The target, a helix-hairpin-helix DNA-binding motif class 1 domain-containing protein from unclassified Ignavibacteria: MLWFEYVPFSWYRTDYINGKIIKQSVNINTVSLKNFKQNFNWIVSDDKAIKILNLRKALGKIKDIDDLKQIKGLTNNEIEWIARFTHT

The starting nanobody, numbered sequentially along its chain: DVQLVESGGGLVQPGGSLRLSCAASESILSLYNMAWYRQGPGEQRELVAVITPLGVIPYADSVKGRFTISRDNAKNMVYLLMSNLRPEDTAVYYCNRARNSPWGQGTQVTVSS

The site was mostly helical, with target W42, W81 and F85 forming an aromatic surface and Y12 on a neighbouring strand. Binder L47 and V50 lay against both tryptophans, while binder R99 in CDR3 reached target N41, I43, V44 and E78. Target K48 and R84 offered polar contacts. Every structure and outcome here came from computation, and no affinity was measured.

The first mutant, Y32F+T52Y, changed two binder residues that had no steady contact with the target. Its predicted binding was about the same, and the starting design remained the parent sequence. In a shifted pose, binder F32 met target E5, Y52 met target W11 and N33 met target P8, but these added contacts brought no evident benefit.

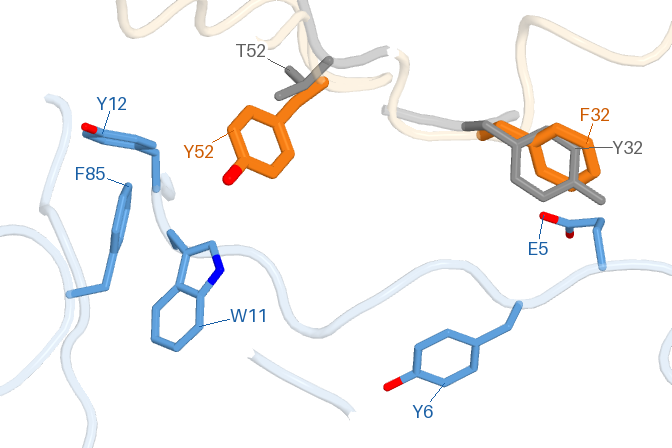
T52Y+Y32F is shown with old side chains in gray, new ones in orange, and target E5, Y6, W11, Y12 and F85 in blue. These views use one predicted model apiece and draw its polar contacts as dashes; the text goes by what most predictions agree on, which may be fewer bonds.

L31D+L54Y replaced one leucine that made no lasting contact and another, in CDR2, that rested on target Y12. Predicted binding hardly moved. Binder D31 found no partner, Y54 lay against target F9, and I57 picked up target W42. Position 54 may simply have traded one aromatic neighbour for another.

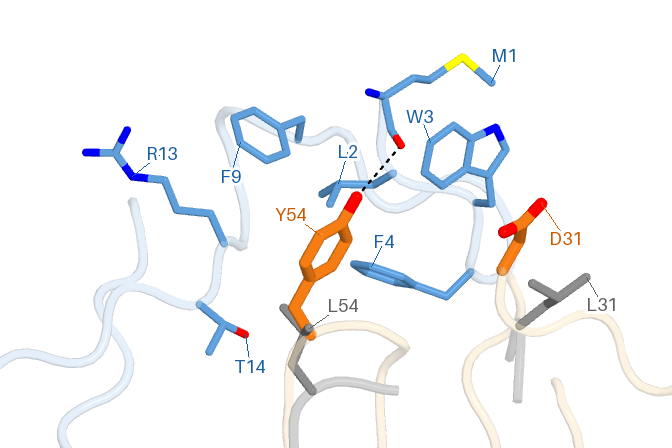
L54Y+L31D is shown near target M1 to F4, F9, R13 and T14.

N100D put an acid in place of a CDR3 amide that hydrogen-bonded to target D46. The mutant was predicted to bind about as well as the parent sequence. Binder D100 left the target, perhaps repelled by D46, and the pose shifted. Binder R99 lost its hydrogen bonds to target N41 and I43, while I57 gained a possibly compensating contact with target Y12.

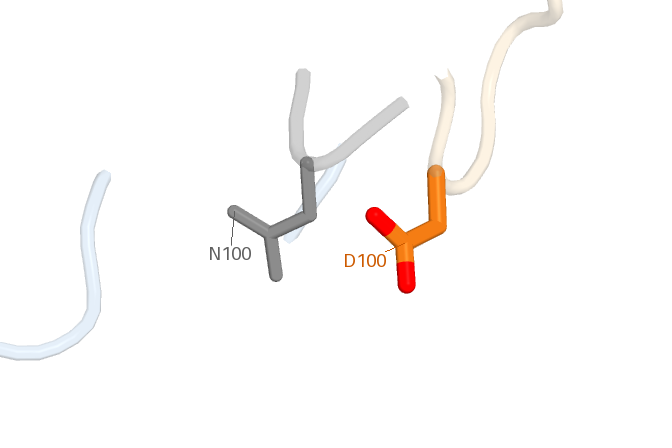
N100D is shown with the old binder laid onto the new pose.

V56L+N100S enlarged a CDR2 valine with no stable contact and shortened the binder's partner for target D46. It was predicted to bind more weakly. The complex could not be modelled reliably, so no contacts were available to explain the loss.

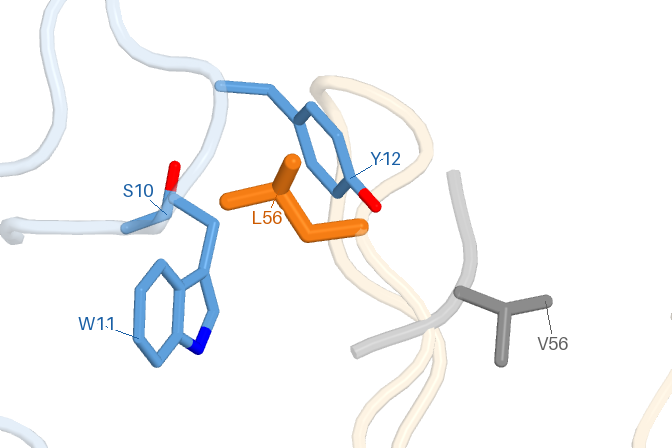
V56L is laid onto the earlier pose beside target S10, W11 and Y12.

Y32W+V56I added bulk at two binder positions, neither of which consistently touched the target. Weaker binding was predicted. The nanobody's placement was uncertain, and either edit could have been responsible.

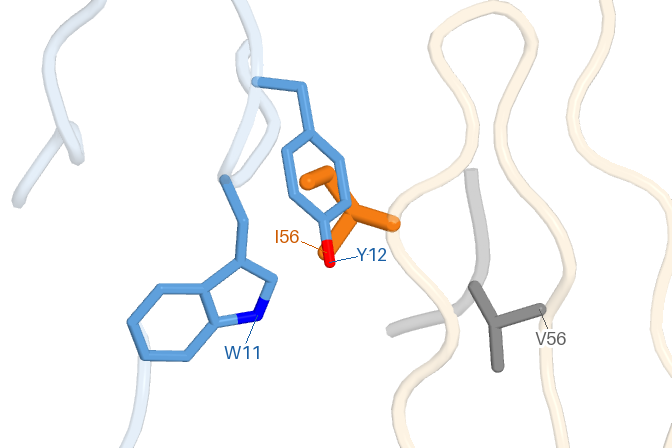
V56I is superimposed on the earlier pose near target W11 and Y12.

L31Y+Y59M changed the unengaged CDR1 leucine and a tyrosine whose backbone hydrogen-bonded to target R84. Predicted affinity stayed level. Binder Y31 only grazed target V7, and M59 brushed target W81 and R84, suggesting that the ring at position 59 was dispensable.

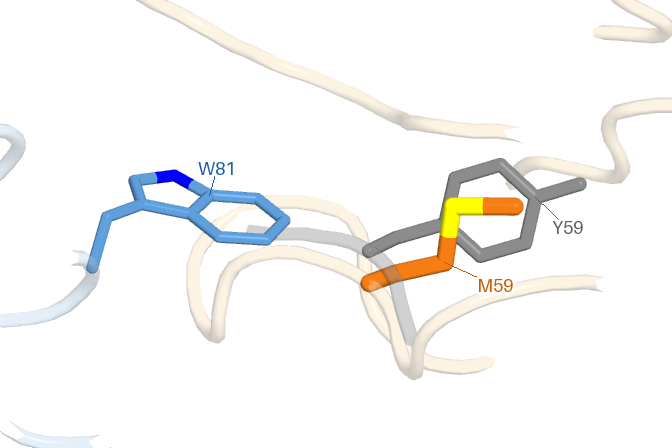
Y59M is shown beside target W81.

L31T gave the same unengaged position a smaller, polar side chain. This made no appreciable difference to predicted binding. Binder T31 reached target M1, but with aspartate and tyrosine also tolerated, position 31 appeared peripheral.

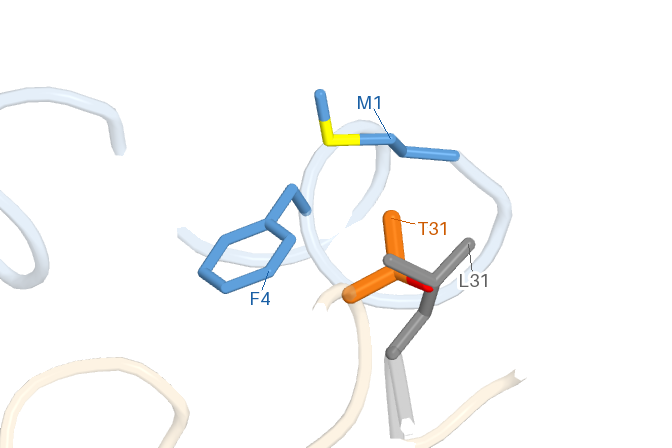
L31T is shown with target M1 and F4.

P53R+N100S replaced a CDR2 proline that had no regular partner and the asparagine bonded to target D46. The pair was predicted to bind more weakly, and no dependable pose emerged. Both mutants carrying N100S had now lost ground, which cast suspicion on the serine without isolating it.

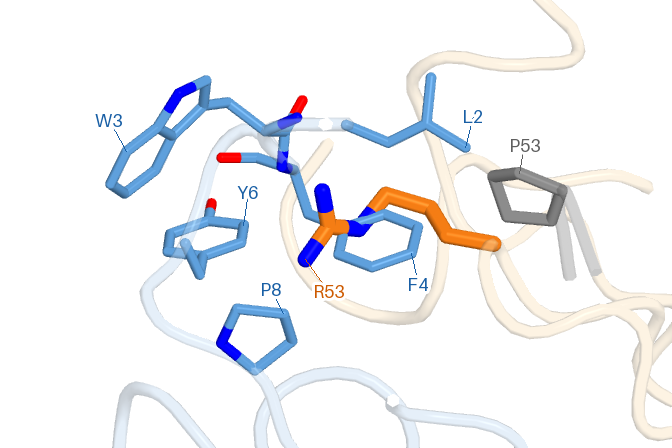
P53R is laid onto the earlier pose near target L2, W3, F4, Y6 and P8.

N33K+L54Q changed a CDR1 asparagine with no steady contact and the leucine resting on target Y12. It was predicted to bind far more tightly and became the parent sequence. Binder K33 lay against target W42, while Q54 only skimmed target T14. Binder I57 also gained target W42, and A60 gained target W81. Lysine can lay its long chain and positive charge against a tryptophan ring, so fuller coverage of the tryptophans was a plausible cause, although the two edits were not tested separately.

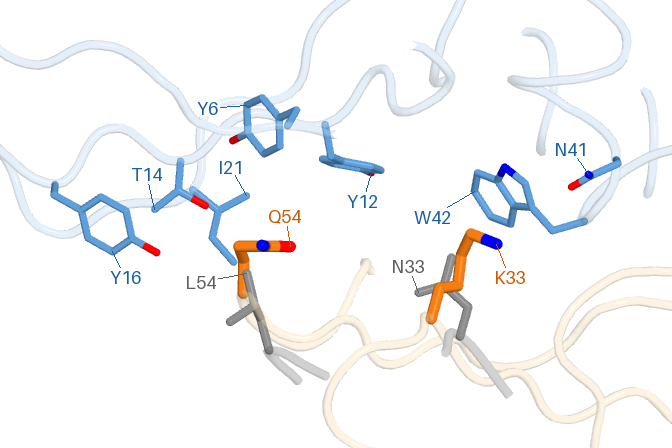
L54Q+N33K is shown among target Y6, Y12, T14, Y16, I21, N41 and W42.

Y59R+R99A altered the binder's backbone partner for target R84 and truncated the arginine that lay along target I43 and V44. Predicted binding became far weaker. Binder R59 and A99 kept their backbone bonds to target R84 and N41, respectively, but A99 lost target I43. Binder Q44 also lost its hydrogen bonds to target K48 and G73, and I57 left target W81. Alanine was probably too short to replace the arginine, though a new positive charge near target R84 may also have hurt.

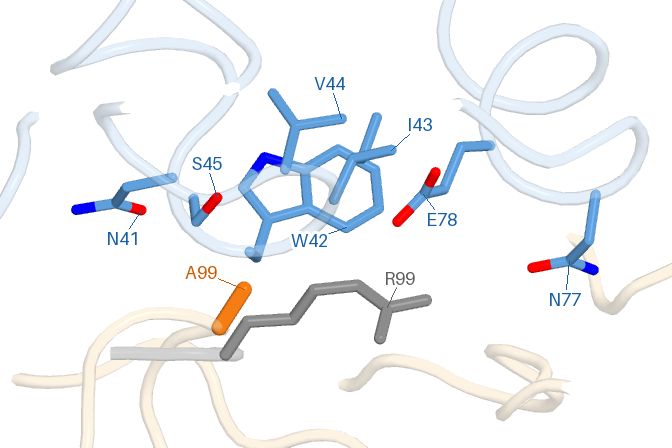
R99A is shown with target N41 to S45, N77 and E78.

V50S+N100G replaced the valine touching target W42 and W81, along with an asparagine now only lightly touching target N41 and D46. This mutant was predicted to bind much more weakly and could not be placed with confidence. A small hydroxyl side chain would be a poor substitute for valine against two tryptophans, and glycine may also have loosened CDR3.

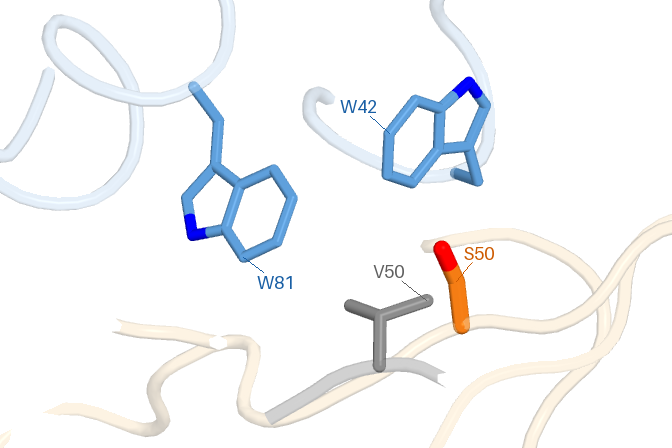
V50S is shown with target W42 and W81.

Q54R+R97K changed two binder residues with marginal contacts, to target T14 and W42 respectively. Binding was predicted to be essentially unchanged. Binder R54 reached target I21, and K97 stayed at the fringe of target W42. Neither position seemed to require its exact side chain.

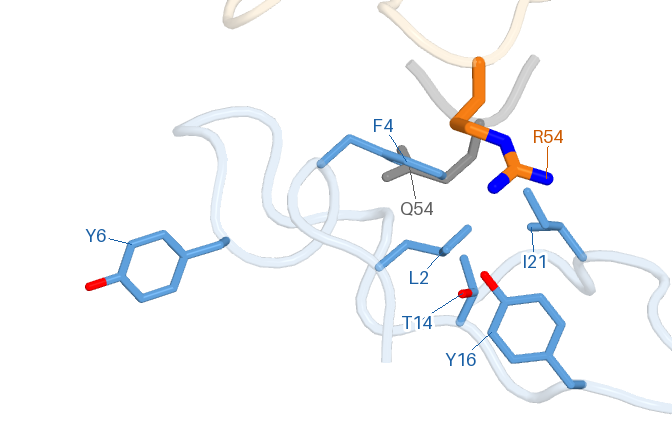
Q54R is shown near target L2, F4, Y6, T14, Y16 and I21.

K33F+Y59R exchanged the lysine on target W42 and the tyrosine whose backbone bonded to target R84. The prediction was for weaker binding. Binder F33 touched target Y12 and W42, but R59 only brushed target W81 and R84. Binder I57 lost both tryptophans, and D61 lost its backbone bond to target E80. Y59R had now appeared in two setbacks, consistent with repulsion from target R84, so the phenylalanine could not be blamed alone.

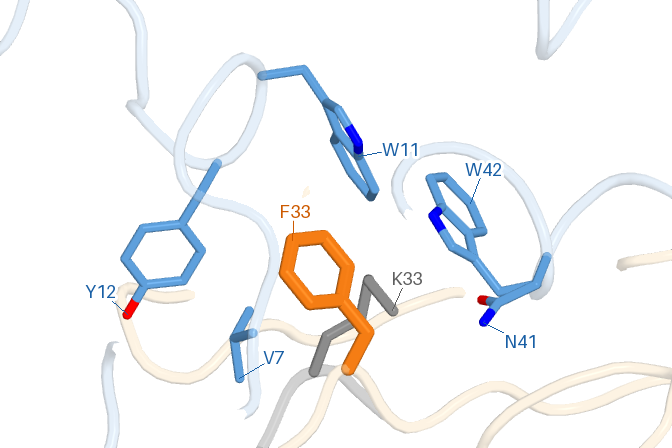
K33F is shown among target V7, W11, Y12, N41 and W42.

P58E replaced a CDR2 proline that contacted target R84 through a backbone hydrogen bond. The mutant was predicted to bind more tightly, and the edit was carried forward. Binder E58 formed salt bridges with target K23 and R84, hydrogen-bonded to target Y12 and leaned on target W81. The loop's contacts were redistributed: binder T52 and V56 gained target Y12, V56 also reached target I21, and I57 left target W42, W81 and F85. The gain belonged to this single edit, probably because glutamate both reached into the aromatic surface and matched the positive charges beside it.

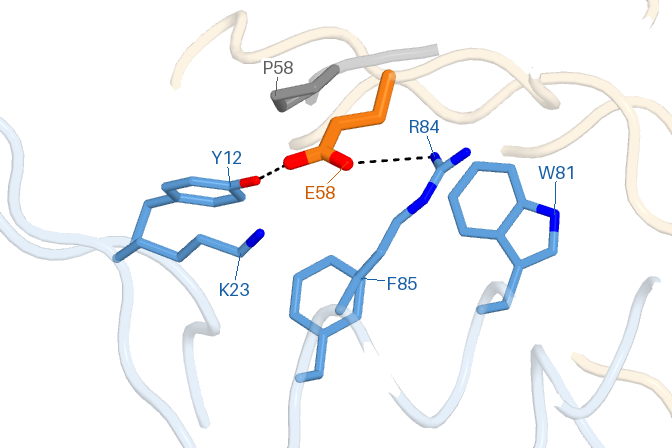
P58E is shown with target Y12, K23, W81, R84 and F85.

L31M+R99H changed a leucine that grazed target P8 and the arginine engaging target N41, I43 and V44. Predicted binding matched that of the parent sequence. Binder M31 had no steady partner, while H99 kept the hydrogen bonds to the target backbone at N41 and I43 and lay along W42 to S45. Histidine apparently supplied the reach and polarity that alanine had lacked.

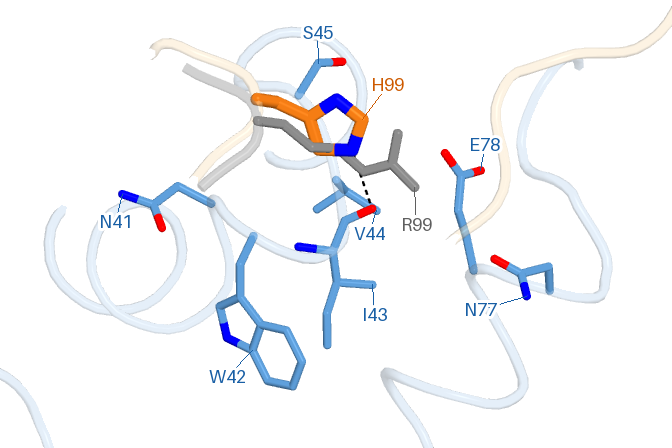
R99H is shown beside target N41 to S45, N77 and E78.

V56L+E58P enlarged the valine on target Y12 and I21 and restored proline in place of the glutamate bridging target K23 and R84. It was predicted to bind more weakly. The pose shifted, and binder P58 touched target W81 and F85 without any of glutamate's polar contacts. Binder L56 kept only target Y12, which T52 lost. The reversal probably explained much of the decline, though V56L had also featured in an earlier loss.

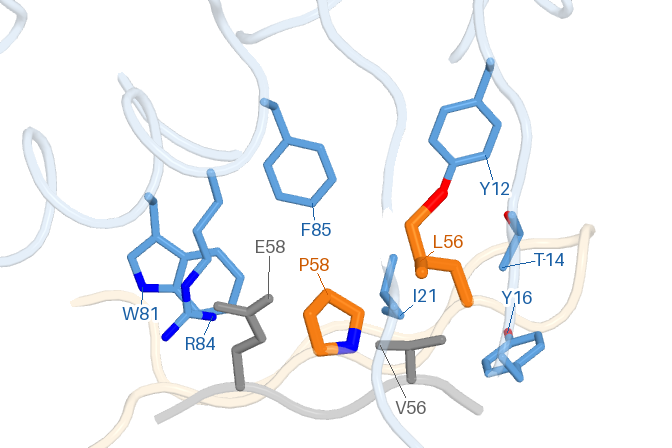
E58P+V56L is shown among target Y12, T14, Y16, I21, W81, R84 and F85.

E58F+R99K replaced that same bridging glutamate and the arginine along target I43 and V44. No real change in affinity was predicted, and the parent sequence was kept. Binder F58 nestled against target Y12, W81 and F85. Binder K99 preserved the bonds to the target backbone and formed a salt bridge with target E78, while N100 gained target S45 and D46. The salt bridges at position 58 thus appeared replaceable, whether by aromatic packing or by the added CDR3 contacts.

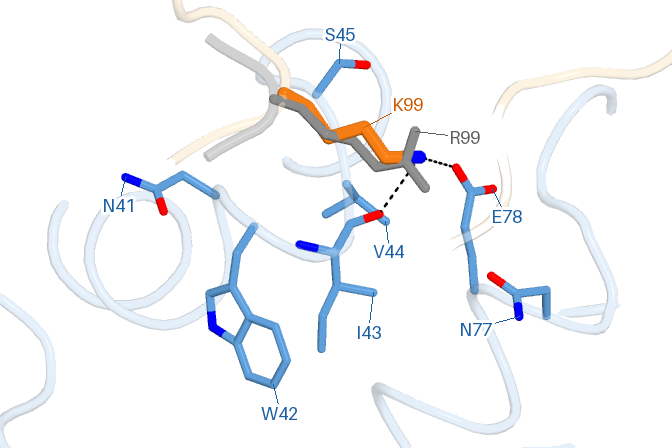
R99K is shown near target N41 to S45, N77 and E78.

T52F+V56E changed two CDR2 residues resting on target Y12, the valine also touching target I21. Tighter binding was predicted, and both edits entered the parent sequence. Binder F52 contacted target W11, Y12, W42 and F85, E56 kept the valine's partners, and Q54 gained a hydrogen bond to the backbone of target Y12. A ring filling this aromatic cluster was the likelier cause, though neither edit was isolated. The similar T52Y had brought no gain in the first mutant, perhaps because of its hydroxyl, its companion edit or the absence of binder K33 and E58.

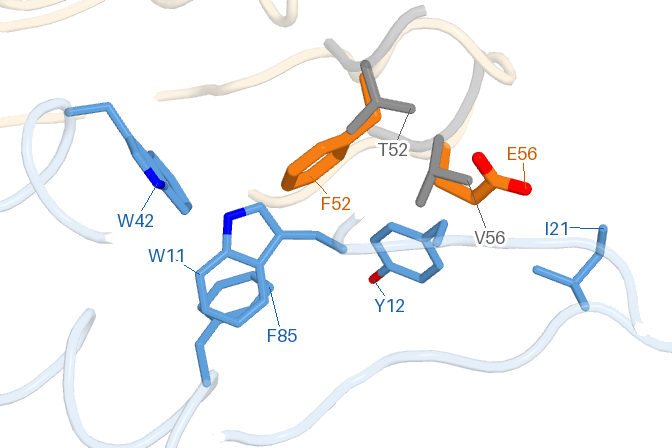
T52F+V56E is shown with target W11, Y12, I21, W42 and F85.

The best design carried N33K+T52F+L54Q+V56E+P58E, had a confidently modelled interface and was predicted to bind far more tightly than the start. Its sequence was: DVQLVESGGGLVQPGGSLRLSCAASESILSLYKMAWYRQGPGEQRELVAVIFPQGEIEYADSVKGRFTISRDNAKNMVYLLMSNLRPEDTAVYYCNRARNSPWGQGTQVTVSS

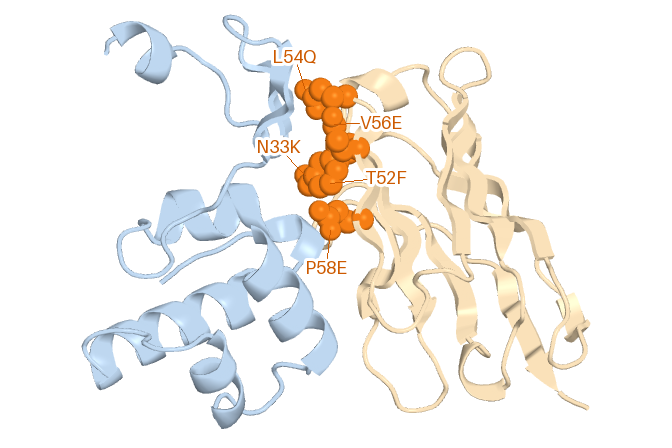
The final complex is shown with the target in pale blue, the binder in pale orange and the side chains that differ from the start as orange spheres.

Overall, the predictions favored covering the target's aromatic surface, especially Y12, W42, W81 and F85. The binder did this with hydrophobic L47 and V50, a long lysine at 33 and a phenyl ring at 52. Glutamate at binder position 58, facing target K23 and R84, was the only gain traced to a single edit, although phenylalanine held level there alongside R99K. Binder position 99 accepted arginine, histidine or lysine, each able to hydrogen-bond to the backbone of target I43. Framework residues Y37, Q44, E46 and D61 of the binder also contacted the target but, like L47, were never varied, while positions 31 and 54 tolerated several chemistries.

The predictions disfavored mutants that shrank binder V50 or R99, restored proline at 58, put arginine at 53 or 59, placed leucine or isoleucine at 56, or cut N100 to serine or glycine, though each warning came from paired edits. New contacts with the target's N-terminal residues never accompanied an improvement, whereas every predicted gain added contacts with the aromatic surface.